Student: The target is a tail fiber assembly protein. What is its binding site like?

Tutor: It combines helices, strands and loops, offering both nonpolar surface and hydrogen-bond partners.

Student: The target sequence is: MIFYNAQTNGFYISEFNDIPADAVEITNECYAQLLQKQSAGLVIQPDKNGHPVAIEYVLTADEIIASNKLEQQQLINAANKKISILQDVIDLGMIESNEAEQLKQWKTYRILLTRVDTSVINVTFPEKPE

The starting minibinder, 67 residues long, is: SNNMTTEEIVDLILKKLEKIFKRKAKLGKEAKIRIAKQVIKQQLPIIFKVDDKELARIIDLIIKFLN

Predicted starting complex, target first:
Amino acid sequence: MIFYNAQTNGFYISEFNDIPADAVEITNECYAQLLQKQSAGLVIQPDKNGHPVAIEYVLTADEIIASNKLEQQQLINAANKKISILQDVIDLGMIESNEAEQLKQWKTYRILLTRVDTSVINVTFPEKPE
Amino acid sequence: SNNMTTEEIVDLILKKLEKIFKRKAKLGKEAKIRIAKQVIKQQLPIIFKVDDKELARIIDLIIKFLN
Repeated sequence: MIFYNAQTNGFYISEFNDIPADAVEITNECYAQLLQKQSAGLVIQPDKNGHPVAIEYVLTADEIIASNKLEQQQLINAANKKISILQDVIDLGMIESNEAEQLKQWKTYRILLTRVDTSVINVTFPEKPE
Repeated sequence: SNNMTTEEIVDLILKKLEKIFKRKAKLGKEAKIRIAKQVIKQQLPIIFKVDDKELARIIDLIIKFLN
């Protein structure tokens, strides 16, 4: 028999585990449906009655901050690549359009990216140049 | 029979986690580790019938691969 404990957010099988006193019994079908939803990207957490439900993943404040730092670095890396190509075009005399103006815009964007404070939850990144 | 090696279990779990992480773009390392620990703790004791010592060992291995 399969049991769920809301305090540990864990599943237990009576053949192999000591079952916590406040665990609730679930069916094998319920467990299989929860795992199917977990594979689709949902997370299993207790509802108000201590029963397991699959819900959308909610990031912690630390996880949001880490995600913002990752996005900042990814945007800077992309800007570096764009700037490197534009600089090569100028250095080799291969200008075909407004590459000098684009280079200024991308360098400005990169500076603004470095100034974004990603130590807080709510951040706004500057718009990419066209 | 249930004679999978630890390495085979780790490979299966990593494949499951990869599918989950593809659906969750922009997850940082800390979020991936938290999700991985939850998935492992919720699946391995029931599906693979591993004990607490082997569970801890598998968690450590999978966290190492996620770095």

Tutor: All structures and outcomes here are computed, and none is confirmed by experiment. Each design changes the best binder so far, called the parent sequence.

Student: How do K to E at position 16, K to Y at position 24 and Q to N at position 42 together affect affinity?

Tutor: They are predicted to lower it. Binder Q42, in helix 2, hydrogen-bonds to target N9, Q38 and the I44 backbone, whereas the shorter N42 meets target T8, G10 and F11. In helix 1, Y24 replaces a salt bridge to target E56 with a hydrogen bond, and E16 grazes target S39. No single change can be blamed.

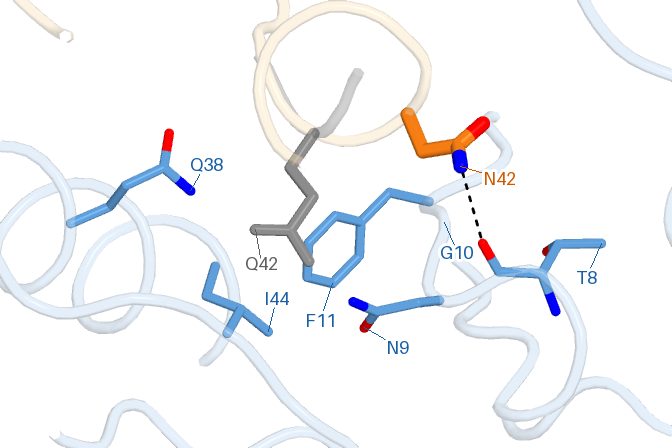
Q to N at position 42, with the old side chain gray, the new one orange, and target residues including N9, F11, Q38 and I44 blue. Here and below, any dashes link polar atoms that lie close in one sampled model; the description keeps to bonds found in a majority of the models.

Student: Does K to E at position 16 alone raise, lower or preserve binding?

Tutor: It lowers predicted binding. Binder K16 has no stable partner, and E16 only brushes target S39. The cost may be indirect, since binder K26 loses its salt bridge to target E71 and binder I47 leaves target L35.

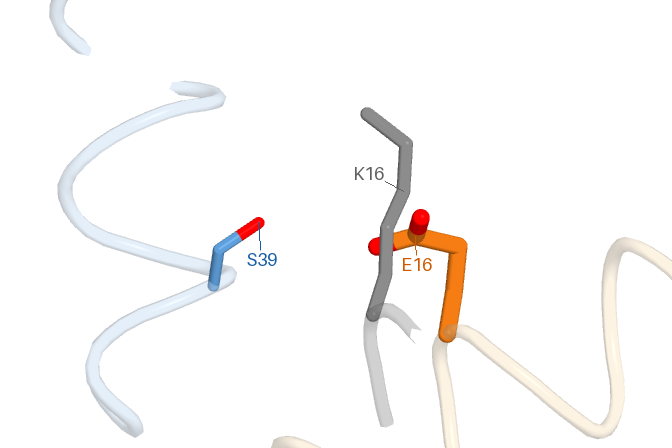
K to E at position 16, beside target S39.

Student: Where does a design with K to G at position 26, I to R at position 35 and K to V at position 49 rank?

Tutor: Below the parent sequence, by prediction. The binder's loop gives up K26's bonds to target S67 and E71. R35 still lies against target Y57, V49 meets target F16, and the binder shifts, so the causes are entangled.

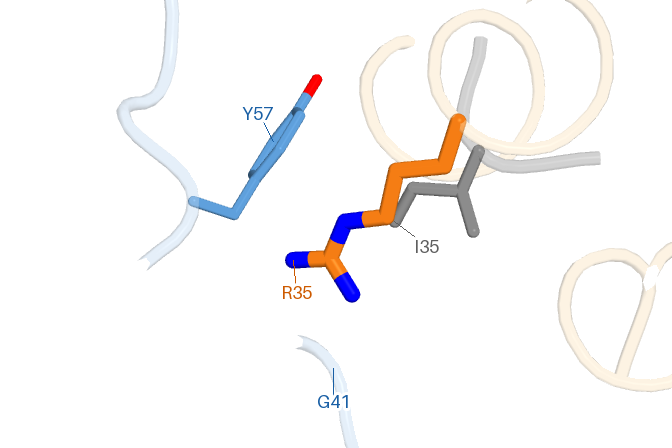
I to R at position 35, with target G41 and Y57.

Student: What is expected from I to S at position 20, G to T at position 28 and E to K at position 30?

Tutor: Greatly diminished predicted binding, with no reliable placement of the binder. Losing I20's packing against target Q38 and S39 may matter, as the other two positions had little contact, but this design cannot separate them.

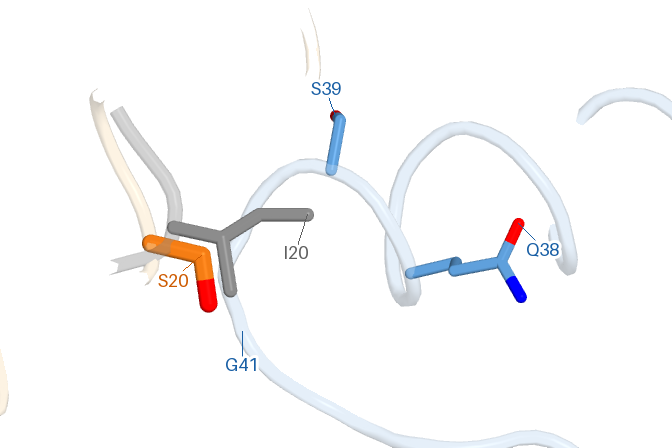
I to S at position 20, with target Q38, S39 and G41.

Student: How do I to Y at position 20, Q to A at position 42 and Q to I at position 43 affect affinity?

Tutor: They lower predicted affinity sharply, and no trustworthy complex emerges. Both binder glutamines hydrogen-bond to target Q38, which alanine and isoleucine side chains cannot do. The bulky Y20 may also fit poorly.

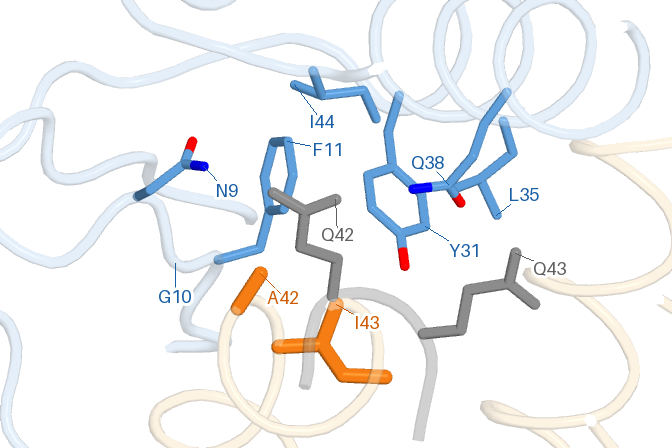
Q to A at position 42 and Q to I at position 43, laid onto the parent's pose near target N9, F11, L35 and Q38.

Student: Does Q to M at position 38 raise, lower or preserve binding?

Tutor: It raises predicted binding, and this becomes the parent sequence. The binder's own Q38, in helix 2, hydrogen-bonds to the backbone of target I44, while M38 rests against target V43. A flexible nonpolar side chain plausibly suits that valine better.

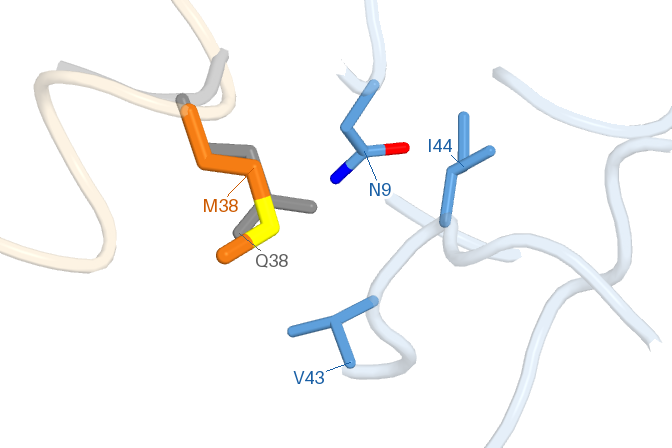
Q to M at position 38, with target N9, V43 and I44.

Student: How does a design with Q to H at position 42, P to D at position 45 and K to H at position 49 rank?

Tutor: Far below the parent sequence, with no dependable bound arrangement predicted. It replaces Q42 with its hydrogen bonds, P45 near target F11 and I13, and K49 against target F16. Any of these could contribute.

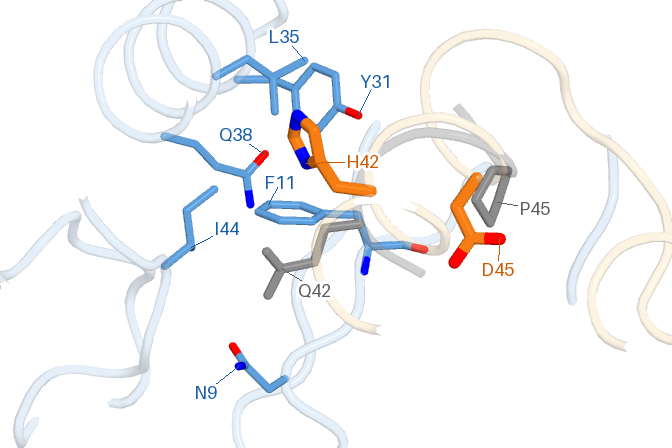
Q to H at position 42 and P to D at position 45, laid onto the parent's pose near target N9, F11, Y31 and Q38.

Student: What is expected from K to E at position 16, now with M38 present?

Tutor: Greatly diminished binding is predicted. E16 gains a hydrogen bond to target S39, but binder K24 loses target G41 and binder Q43 loses its packing against target L35. Those losses may outweigh the new bond.

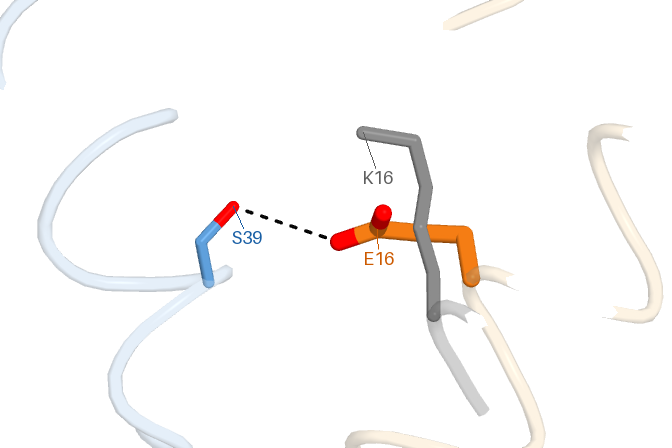
K to E at position 16, with target S39.

Student: How do I to M at position 20, R to H at position 23 and G to A at position 28 affect affinity?

Tutor: They are expected to lower it. M20 keeps target Q38 but loses S39, and H23 lacks R23's contact with target A40. A28 gains target A66 and S67, apparently without compensating.

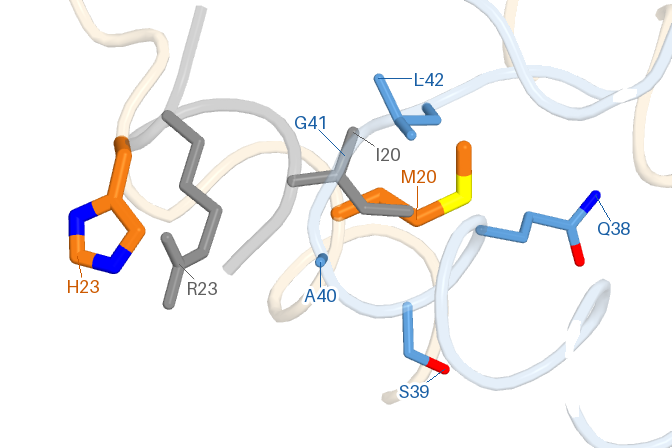
I to M at position 20 and R to H at position 23, with target Q38, S39 and A40.

Student: Does Q to N at position 42 alone raise, lower or preserve binding?

Tutor: It lowers predicted binding greatly. N42 still reaches target N9, Q38 and I44, but loses packing against target F11 and hydrogen bonds to Y31 and the I44 backbone. Both side chains end in an amide, so glutamine's extra reach seems important.

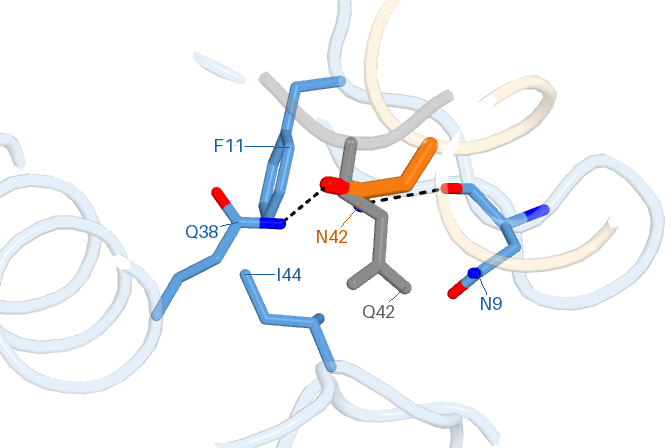
Q to N at position 42, with target N9, F11, Q38 and I44.

Student: Where does I to T at position 20 rank?

Tutor: Far below the parent sequence in the prediction. I20 nestles against target Q38 and S39, whereas the smaller, more polar T20 holds no lasting contact. This pose appears to need that packing.

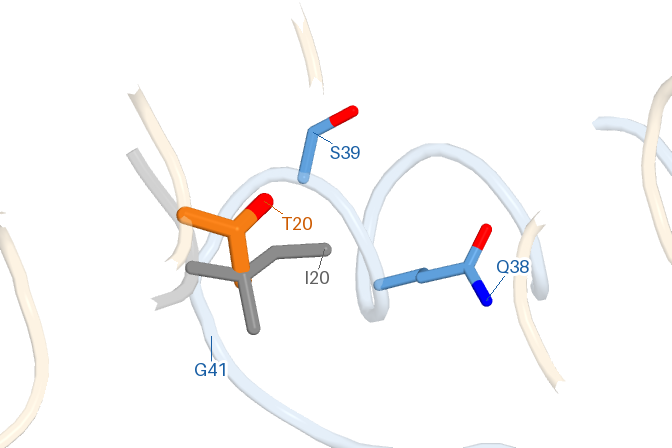
I to T at position 20, with target Q38, S39 and G41.

Student: What is expected from V to L at position 39?

Tutor: Diminished predicted binding. Either side chain touches target Q38 from helix 2, but with leucine, binder I20 loses target Q38 and binder R23 loses target A40. The added bulk may nudge helix 1 aside.

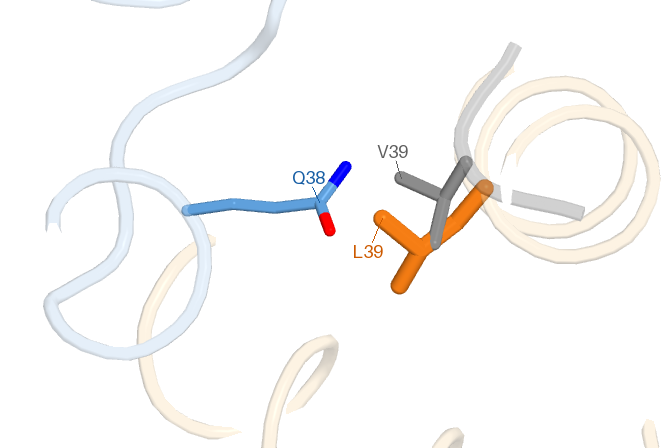
V to L at position 39, beside target Q38.

Student: How does G to K at position 28 affect affinity?

Tutor: It lowers predicted affinity sharply. K28 reaches target L70, but binder K26 loses its backbone hydrogen bond to target S67. Glycine, though without a steady partner, may allow a useful loop shape.

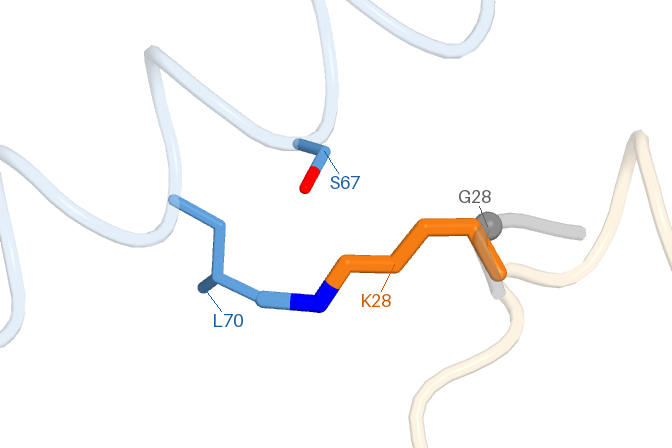
G to K at position 28, with target S67 and L70.

Student: Do K to E at position 16, I to T at position 20 and K to Y at position 24 together raise, lower or preserve binding?

Tutor: They raise predicted binding, giving a new parent sequence. E16 lies against target L35 and Q36 and hydrogen-bonds to S39, T20 touches target S39, and Y24 only skims target G41. The binder repositions, bringing its M4, T6 and I9 onto target N28, F16 and I2, while its R34 leaves target Y57.

E16 and T20 each hurt alone, so the new pose probably changes what those positions need. Y24 is never tested alone and cannot take the credit.

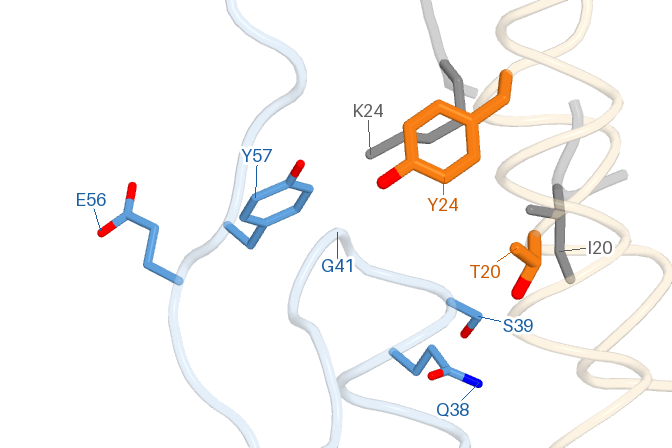
I to T at position 20 and K to Y at position 24, with target S39, G41, E56 and Y57.

Student: How does A to K at position 56 rank?

Tutor: About level with the parent sequence by prediction, so it is not kept. Neither side chain engages the target from helix 3, and a new backbone hydrogen bond from binder K29 to target E71 brings no clear benefit.

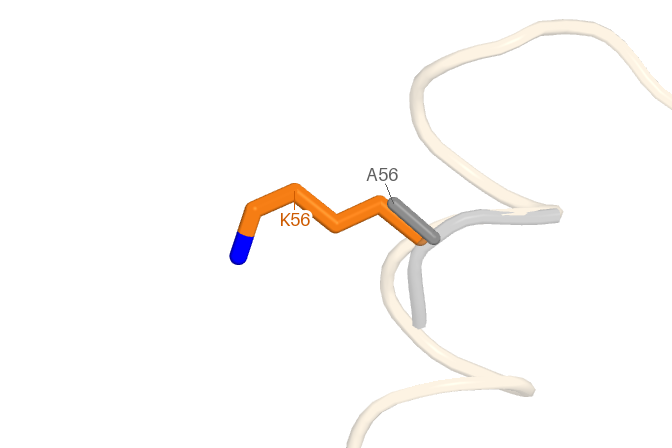
A to K at position 56, with no target residue close enough to draw.

Student: What is expected from R to M at position 23?

Tutor: Predicted binding is about unchanged, and R23 stays. M23 keeps the packing against target A40 and G41 but loses the hydrogen bond to A40's backbone. A new bond from binder Y24 to the backbone of target G41 may compensate.

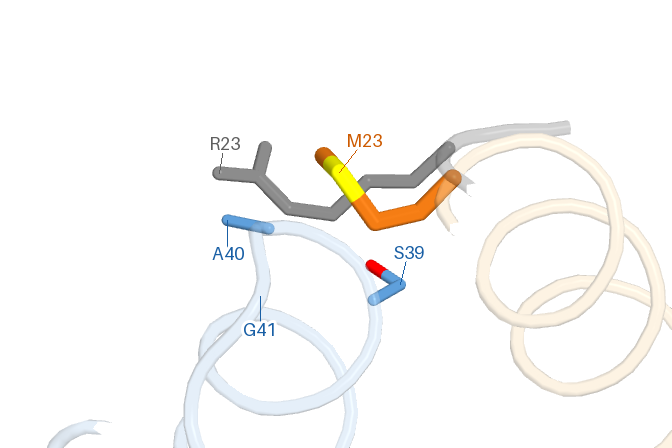
R to M at position 23, with target S39, A40 and G41.

Student: Which design is best overall?

Tutor: The one carrying E16, T20, Y24 and M38, which is predicted to bind far better than the start, through a confidently modelled interface. Its sequence is: SNNMTTEEIVDLILKELEKTFKRYAKLGKEAKIRIAKMVIKQQLPIIFKVDDKELARIIDLIIKFLN

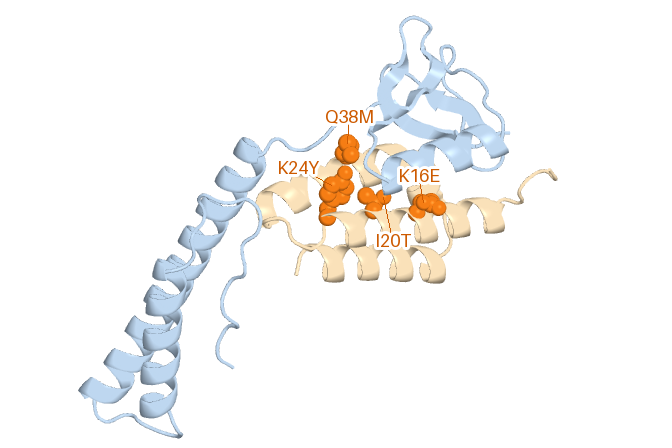
The whole final complex, with the target pale blue, the binder pale orange, and side chains that differ from the start as orange spheres.

Student: What does this target want from a binder?

Tutor: The predictions favor glutamine at binder position 42, long enough to pack against target F11 and I44 while hydrogen-bonding to Q38. Around it, they favor a compact V39 against target Q38, a polar Q43 bonding to target Y31, and a nonpolar I46 against target F11, Y12, I13 and F16. M38 helps when introduced, though it is not a main contact in the final pose.

On helix 1, they favor E16, T20 and Y24 as a set, with nonpolar I9 and L12 covering target I2, I13, Y31 and L35. Position 23 accepts either arginine or methionine against target A40 and G41. In the earlier pose, they disfavor shortening Q42, enlarging V39, replacing G28 with lysine, and introducing E16 or T20 alone.